# Engineering an antibody Fv against a Klebsiella oxidoreductase

The target was an SDR family NAD(P)-dependent oxidoreductase from Klebsiella pneumoniae.

Target sequence: MARVVVITGGGTGIGAACPRLMRAAGDRVFITGRREAPLQAVADETGATALVGDAADGEVWRQRLLPAILDQTGGIDVLICSAGGQSAKADRRE

Starting Fv, numbered sequentially along each chain: VH: QVQLQQSGAELMKPGASVKISCKATGYTSGAQIMEWVKQRPGHGLEWIGEIWPRIGLTHYNEKFKGKATFTADKSSNTAYMQLSSLTSEDSAVYYCARLVITARLNTFYWGQGTSVTVSS VL: DIKMTQSPSSMYASLGERVTITCKASQDISNFLNWFQQKPGKSPKTLIYRASRLEDGVPSRFSGSGSGQDYSLTISSLEYEDMGIYYCLQNYKAPLTFGSGTKLEIK

Co-folded model of the target and the binder:
Amino acid sequence: MARVVVITGGGTGIGAACPRLMRAAGDRVFITGRREAPLQAVADETGATALVGDAADGEVWRQRLLPAILDQTGGIDVLICSAGGQSAKADRRE
Amino acid sequence: QVQLQQSGAELMKPGASVKISCKATGYTSGAQIMEWVKQRPGHGLEWIGEIWPRIGLTHYNEKFKGKATFTADKSSNTAYMQLSSLTSEDSAVYYCARLVITARLNTFYWGQGTSVTVSS
Amino acid sequence: DIKMTQSPSSMYASLGERVTITCKASQDISNFLNWFQQKPGKSPKTLIYRASRLEDGVPSRFSGSGSGQDYSLTISSLEYEDMGIYYCLQNYKAPLTFGSGTKLEIK
């Protein structure tokens, strides 16, 4: 079963390694960030799905980004906050 | 492509309720949201709110809370908006619009509109 | 709520003229800016999304630009069929908000 992985703050060049490795492992990867061009470049290279938006804005996260991912996947297994340098537990899938 | 078909024009009495339907046809990928918009002559376009049918999430413009209620039937790919306690201020053309979000898209496909007229 | 200030409210232009319509958001909306065209008696039609992306089937004479708070719609060479009312909309966060519209008339 493919995991659903979300990486916030994925606009840096360093962030491309995480999506690449996870895509190679068969994960379904979403990356978010404020700037479309760097985000799309990582998505193009890795096969991750880019969703433009500022995950640090709680309203944008709750109203736009998270719902768009859940609408397509039904749940998140892994959340990685790249700007914070940490991962978080995913929502329980139901 | 995505096509939206709205229910027909309604002539209503004050105090009544009306339910407008918006049926989506055509395939698209990504997240799909139904937006609802009001247009009165001279008042431009007003966002009423939205429903995310797959996850049941709704967001309402504060101005329309208590006035509008969104529901959806996933099996028929149809969204509904109910307007309650109708007054002359509710006389307008109401649009549904499908917001589609993919990696490349974040765009709107519009229904044809439903005219609601509230008689005095 | 994010206020969208659209200008001008109306304008006259000649066939073949370059036309520019602007929207200013009350805060940074990260290019979540849409342009719609509405012809008399018809529903709105999406022209531009994400500030600068042309909707499929929309003539290439339409273009969008801008970032942050300031956005523009440009028609490079006005045609008679472009007459109508143009609206911007931000969908950065709810409530989604429209500009007041620009009525474009051809003299």
């Amino acid at each position: 079963m493919a995991r659903v992985v979300v990486i916030t703050g994925g606009g840096t060049g360093i962030g491309a390694a995480c999506p690449r490795l996870m895509r190679a492992a068969g994960d379904r990867v979403f990356i978010t960030g404020r700037r479309e061009a760097p985000l799309q470049a990582v998505a193009d290279e890795t096969g991750a799905t880019a969703l433009v938006g500022d995950a640090a804005d709680g309203e944008v996260w709750r109203q736009r980004l998270l719902p768009a991912i859940l609408d397509q996947t039904g749940g998140i297994d892994v959340l990685i906050c790249s700007a914070g340098g940490q991962s978080a537990k995913a929502d329980r899938r139901e | 492509q995505v096509q939206l078909q709205q229910s027909g024009a309604e002539l209503m009495k004050p105090g009544a309720s009306v339910k407008i339907s918006c049926k989506a046809t055509g395939y698209t990928s990504g997240a799909q949201i139904m937006e609802w918009v009001k247009q009165r002559p001279g008042h431009g376009l007003e966002w009423i709110g939205e429903i995310w049918p797959r996850i049941g999430l709704t967001h309402y413009n504060e101005k329309f809370k208590g006035k509008a209620t969104f529901t959806a039937d996933k099996s028929s790919n149809t969204a509904y908006m109910q307007l309650s306690s109708l007054t002359s201020e509710d006389s307008a053309v109401y649009y549904c619009a499908r917001l589609v979000i993919t990696a490349r898209l974040n765009t709107f496909y519009w229904g044809q509109g439903t005219s609601v007229t509230v008689s005095s | 709520d994010i206020k969208m200030t659209q200008s001008p409210s109306s304008m006259y232009a000649s066939l073949g003229e370059r036309v520019t319509i602007t929207c200013k958001a009350s805060q940074d909306i990260s290019n979540f800016l849409n342009w719609f065209q509405q012809k008399p008696g018809k529903s709105p039609k999406t022209l531009i999304y994400r500030a600068s992306r042309l909707e499929d089937g929309v003539p290439s004479r339409f273009s969008g630009s801008g970032s942050g708070q300031d956005y523009s719609l440009t028609i490079s060479s006005l045609e008679y069929e472009d007459m109508g009312i143009y609206y911007c909309l931000q969908n950065y966060k709810a409530p989604l908000t429209f500009g007041s519209g620009t009525k474009l008339e051809i003299k």

All structures and binding outcomes here were predicted computationally, and none was measured.

## Heavy-chain arginine 54 to asparagine

Heavy-chain Arg54, in CDR-H2, formed a salt bridge with target Asp71. Substituting asparagine decreased predicted affinity, so the starting design remained the current lead. Asn54 still touched Asp71 and hydrogen-bonded to it, suggesting that a neutral partner could not replace the charge pairing.

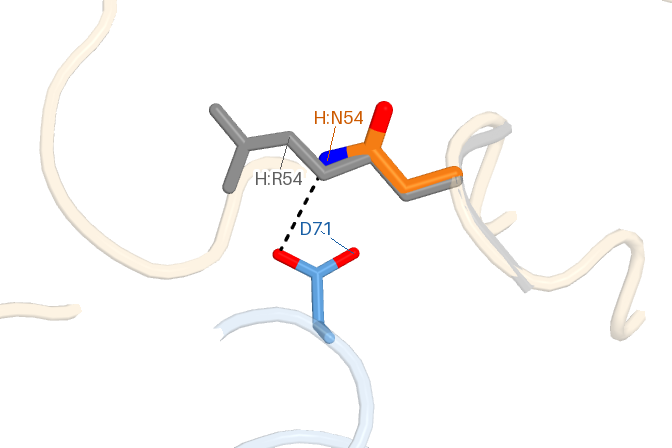
Heavy-chain arginine 54 (gray) to asparagine (orange), with target Asp71 (blue). In every panel, a dashed line is a polar contact in that particular model; the discussion ignores those that don't recur across predictions.

## Heavy-chain glutamate 50 to threonine, tryptophan 52 to tyrosine and isoleucine 55 to methionine

In CDR-H2, Glu50 paired with target Arg64, Trp52 lay against target Pro67, Ala68 and Asp71, and Ile55 met target Pro67 and Leu70. Replacing all three was predicted to weaken binding greatly. No reliable complex emerged, leaving the cause uncertain, although losing a charge while shrinking the aromatic ring was plausibly costly.

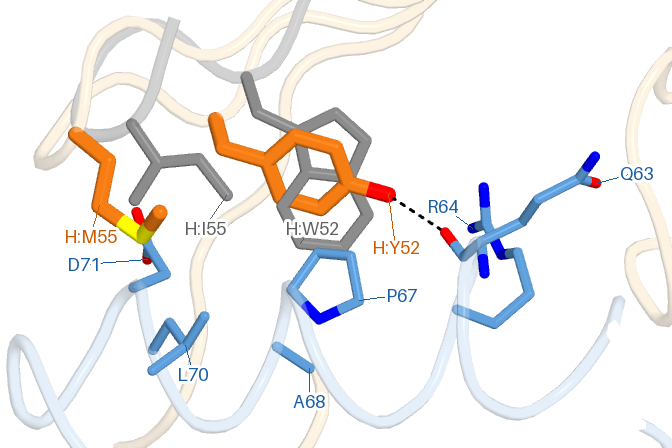
Heavy-chain tryptophan 52 to tyrosine and isoleucine 55 to methionine, with target Pro67, Ala68, Leu70 and Asp71.

## Heavy-chain glutamine 32 to histidine and tryptophan 52 to glutamine; light-chain arginine 53 to lysine

Heavy-chain Gln32 grazed target Asp71, on the helix that Trp52 covered, while light-chain Arg53 formed a salt bridge with target Glu36. This candidate scored far below the current lead and could not be placed confidently. Losing tryptophan was again a suspect, though the substitutions were not separated.

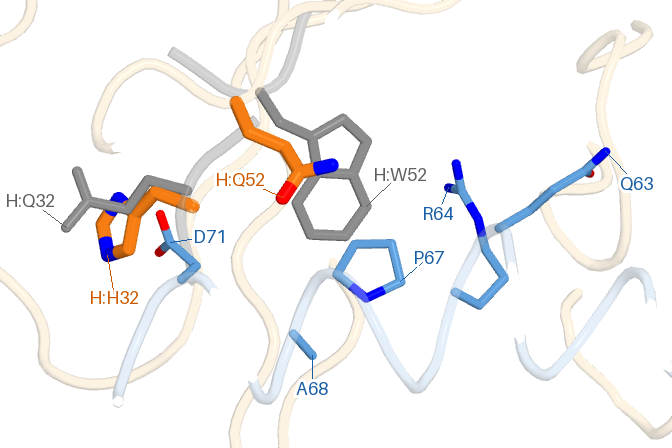
Heavy-chain tryptophan 52 to glutamine and glutamine 32 to histidine, with target Pro67, Ala68 and Asp71.

## Heavy-chain tryptophan 52 to arginine

Here only Trp52 changed, exchanging its ring over target Pro67, Ala68 and Asp71 for a flexible, positive side chain. Predicted affinity decreased sharply, and the binding geometry was unresolved. Any attraction to Asp71 apparently could not replace the broad indole surface.

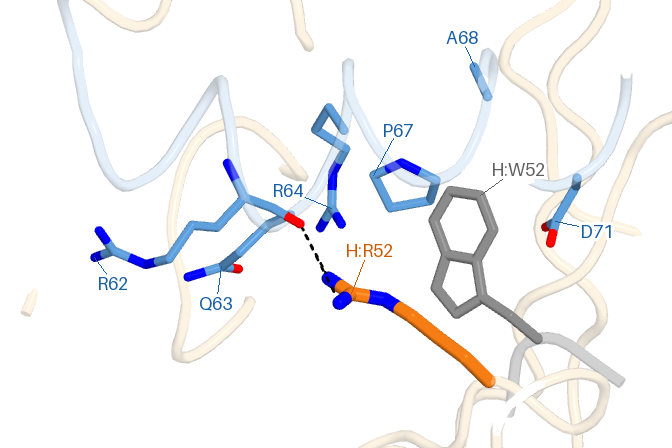
Heavy-chain tryptophan 52 to arginine, with target Arg64, Pro67, Ala68 and Asp71.

## Heavy-chain arginine 54 to threonine and leucine 57 to arginine; light-chain leucine 96 to isoleucine

Heavy-chain Arg54 paired with target Asp71, heavy-chain Leu57 rested on target Pro67, and light-chain Leu96 brushed target Arg64. Together, the substitutions scored far below the current lead.

Thr54 offered Asp71 a hydrogen bond in place of the salt bridge, Arg57 only skimmed target Arg62 and Pro67, and Ile96 remained marginal. Light-chain Asn91 gained a hydrogen bond to Arg64, but light-chain Lys93 lost its salt bridge to target Glu59. The lost charge pairs and packing probably outweighed that gain.

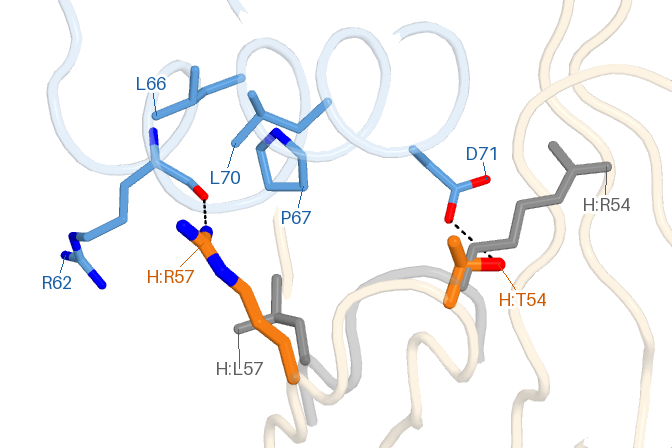
Heavy-chain arginine 54 to threonine and leucine 57 to arginine, with target Arg62, Pro67 and Asp71.

## Heavy-chain tryptophan 52 to methionine

Methionine offered another hydrophobic side chain where Trp52 covered target Pro67, Ala68 and Asp71. It was predicted to weaken binding severely and gave no dependable complex. Hydrophobicity alone seemed insufficient, implying that the large, flat ring mattered.

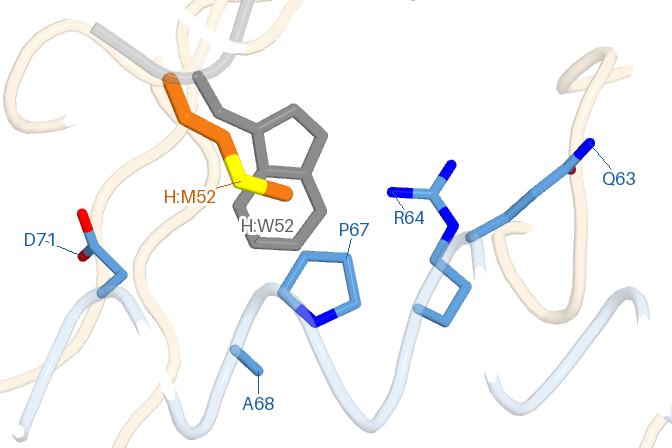
Heavy-chain tryptophan 52 to methionine, with target Pro67, Ala68 and Asp71.

## Heavy-chain isoleucine 55 to methionine

Ile55, which touched target Pro67 and Leu70, was now replaced alone. Predicted affinity decreased. Met55 kept both contacts and also reached target Asp71, so the contacts did not explain the decline. Immobilizing a more flexible side chain may have carried a cost.

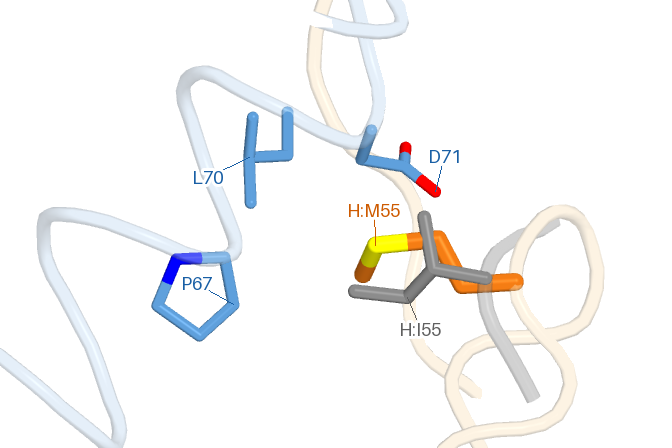
Heavy-chain isoleucine 55 to methionine, with target Pro67, Leu70 and Asp71.

## Heavy-chain alanine 103 to asparagine

Ala103, in CDR-H3, made glancing contact with target Gln40, Thr49 and Ala50. The asparagine candidate scored about level with the current lead and was not kept. Asn103 lay against Thr49 and hydrogen-bonded to the Ala50 backbone, while heavy-chain Ile55 reached target Asp71. The cost of stripping water from the amide perhaps cancelled these gains.

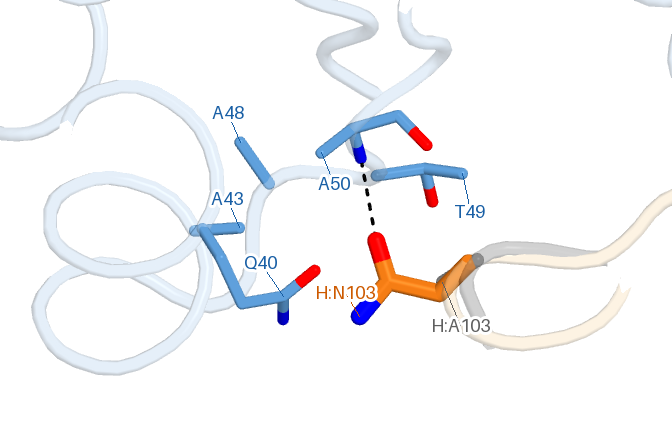
Heavy-chain alanine 103 to asparagine, with target Gln40, Thr49 and Ala50.

## Light-chain alanine 94 to valine

Ala94, in CDR-L3, hydrogen-bonded through its backbone to target Gln63. With valine, predicted affinity increased, and this candidate became the current lead.

Val94 preserved the bond and added packing against Gln63. Elsewhere, heavy-chain Ile55 reached target Asp71 and light-chain Arg50 lost its packing with target Val52. Valine's extra methyl groups probably filled space beside Gln63 without disturbing the backbone.

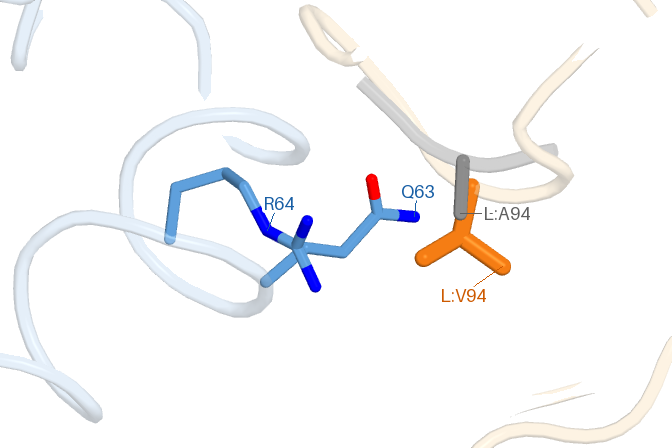
Light-chain alanine 94 to valine, with target Gln63 and Arg64.

## Heavy-chain glutamine 32 to arginine and isoleucine 33 to valine; light-chain tyrosine 92 to glutamate

In CDR-H1, Gln32 grazed target Asp71 and Ile33 had no persistent target contact. Light-chain Tyr92 hydrogen-bonded to target Asp57 and leaned on target Val60. The combination was predicted to strengthen binding and was carried forward alongside Val94.

Arg32 bonded through its backbone to Asp71, and heavy-chain Arg54 gained a hydrogen bond to the Asp71 backbone, although heavy-chain Ile55 lost its packing there. Val33 stayed uninvolved, and Glu92 kept Val60 but lost the Asp57 bond. Better hydrogen bonding around Asp71 may explain the gain, but no single substitution could be credited.

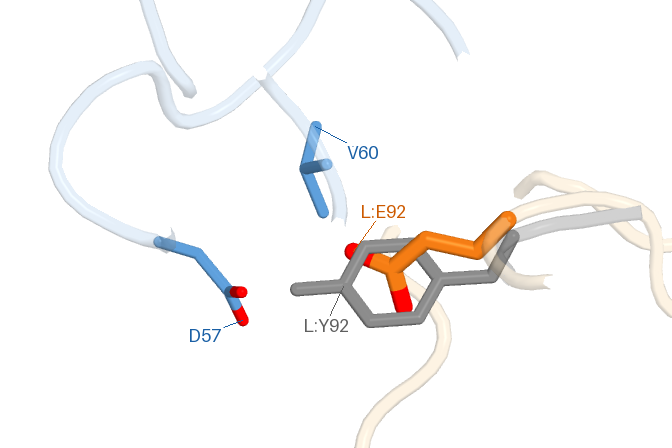
Light-chain tyrosine 92 to glutamate, with target Asp57 and Val60.

## Heavy-chain arginine 32 to asparagine; light-chain asparagine 31 to glycine and asparagine 91 to aspartate

Heavy-chain Arg32 made its backbone bond to target Asp71, light-chain Asn31 lacked a steady target partner, and light-chain Asn91 brushed target Arg64. The candidate scored below the current lead. All three positions kept their contact patterns, but heavy-chain Arg54 lost its bond to the Asp71 backbone, a possible indirect cause.

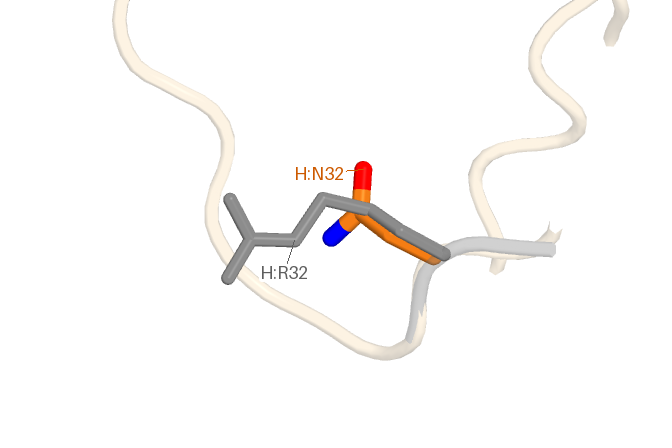
Heavy-chain arginine 32 to asparagine.

## Heavy-chain threonine 102 to serine

Thr102, in CDR-H3, scarcely reached target Leu51. Serine left predicted affinity essentially unchanged, and threonine was retained. Ser102 only skimmed target Ala50 and Leu51, suggesting that the missing methyl group had contributed little.

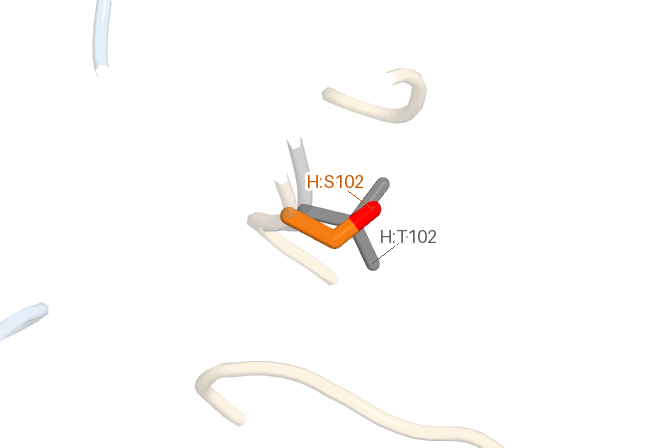
Heavy-chain threonine 102 to serine.

## Heavy-chain serine 29 to lysine, arginine 54 to glycine and isoleucine 101 to tyrosine

Ser29 had no lasting target contact, Arg54 held target Asp71 by a salt bridge and a hydrogen bond, and Ile101 touched target Ala68. Predicted affinity decreased steeply when all three changed.

Lys29 found no partner, Tyr101 and heavy-chain Trp52 added packing against target Arg64, and heavy-chain Ala103 gained packing and a backbone bond with target Ala50. However, Gly54 offered Asp71 only a backbone bond, and heavy-chain Arg32 lost its own. The losses at Asp71 likely outweighed the new contacts.

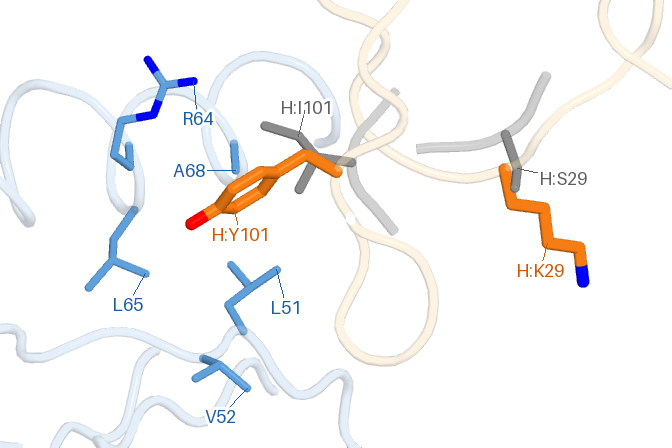
Heavy-chain isoleucine 101 to tyrosine and serine 29 to lysine, with target Arg64 and Ala68.

## Heavy-chain glycine 30 to asparagine and leucine 57 to methionine; light-chain arginine 53 to tyrosine

Heavy-chain Gly30 grazed target Asp71 and Gln72, heavy-chain Leu57 met target Pro67, and light-chain Arg53 paired with target Glu36. This candidate scored far below the current lead.

Asn30 and Met57 kept similar contacts, and heavy-chain Ala103 settled against target Ala50. Tyr53 touched and hydrogen-bonded to Glu36 but could not form a salt bridge. That loss was a plausible cause, though the other substitutions may have contributed.

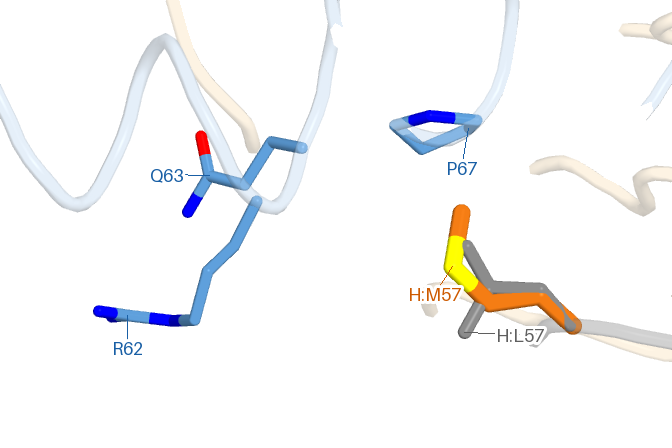
Heavy-chain leucine 57 to methionine, with target Arg62, Gln63 and Pro67.

## Light-chain glutamate 55 to glutamine

Glu55, in CDR-L2, made no consistent target contact. Predicted affinity held about steady with glutamine, which was not adopted. Gln55 was equally unengaged, so this charge apparently mattered little.

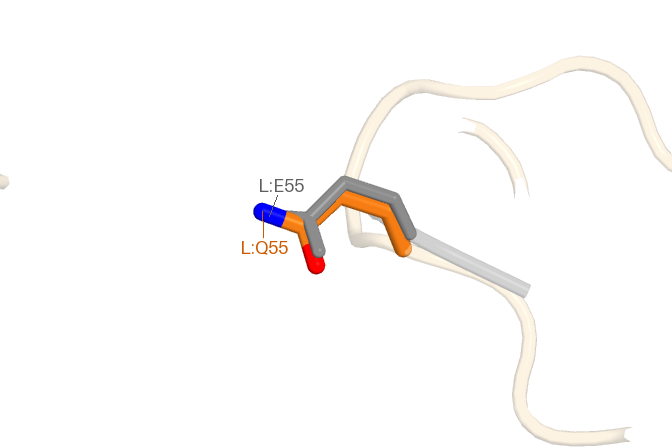
Light-chain glutamate 55 to glutamine.

## Heavy-chain isoleucine 55 to serine and alanine 103 to tyrosine; light-chain leucine 96 to serine

Heavy-chain Ile55 covered target Pro67 and Leu70, heavy-chain Ala103 skimmed target Gln40 and Ala50, and light-chain Leu96 brushed target Arg64. These substitutions were predicted to weaken binding greatly.

Ser55 only grazed target Asp71, and Ser96 lost contact. Tyr103 pressed against Gln40 and Ala50, while heavy-chain Arg54 and light-chain Asn91 gained backbone bonds to Asp71 and Arg64, respectively. These additions probably could not repay the lost hydrophobic packing.

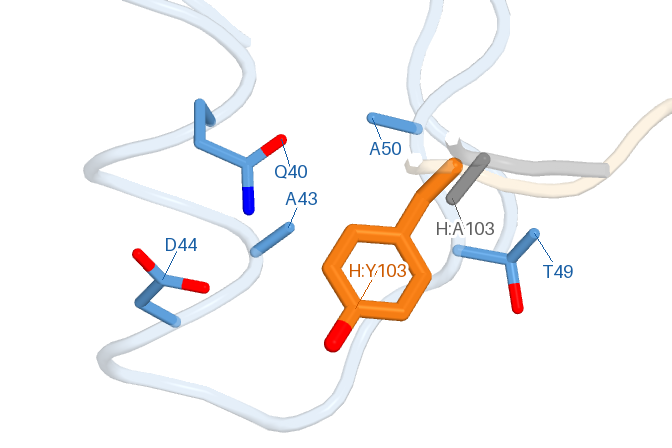
Heavy-chain alanine 103 to tyrosine, with target Gln40 and Ala50.

## The final design

The best design combined heavy-chain glutamine 32 to arginine and isoleucine 33 to valine with light-chain tyrosine 92 to glutamate and alanine 94 to valine. It scored far above the start, with a confidently predicted interface.

Final sequence: VH: QVQLQQSGAELMKPGASVKISCKATGYTSGARVMEWVKQRPGHGLEWIGEIWPRIGLTHYNEKFKGKATFTADKSSNTAYMQLSSLTSEDSAVYYCARLVITARLNTFYWGQGTSVTVSS VL: DIKMTQSPSSMYASLGERVTITCKASQDISNFLNWFQQKPGKSPKTLIYRASRLEDGVPSRFSGSGSGQDYSLTISSLEYEDMGIYYCLQNEKVPLTFGSGTKLEIK

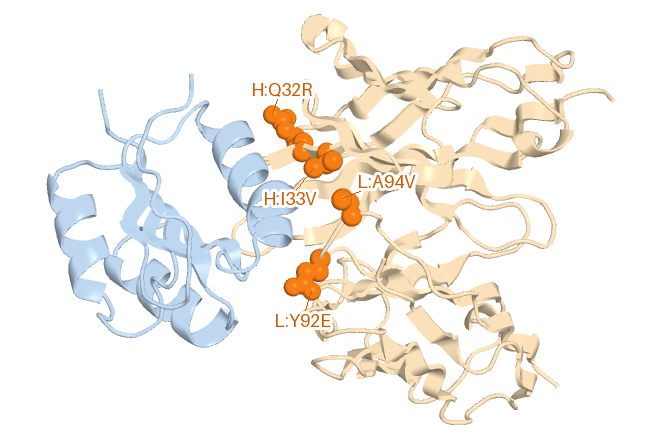
The final complex, with the target pale blue, the binder pale orange and the substituted side chains as orange spheres.

## What the target wants from a binder

The predictions favored a CDR-H2 fitted to the target helix around Pro67 and Asp71: tryptophan's broad ring at heavy-chain 52, a positive arginine at 54 and a branched, hydrophobic isoleucine at 55. Single substitutions supported each preference. Heavy-chain Glu50 opposite target Arg64, heavy-chain Leu57 on Pro67 and light-chain Arg53 opposite target Glu36 also appeared worth keeping, though they were changed only in combinations.

Predicted gains came from a compact valine at light-chain 94, beside target Gln63, and from heavy-chain Arg32 and Val33 with light-chain Glu92 as a set. The predictions disfavored replacing the tryptophan, trading salt bridges for neutral hydrogen bonds, and sacrificing central packing for extra contacts at the edge.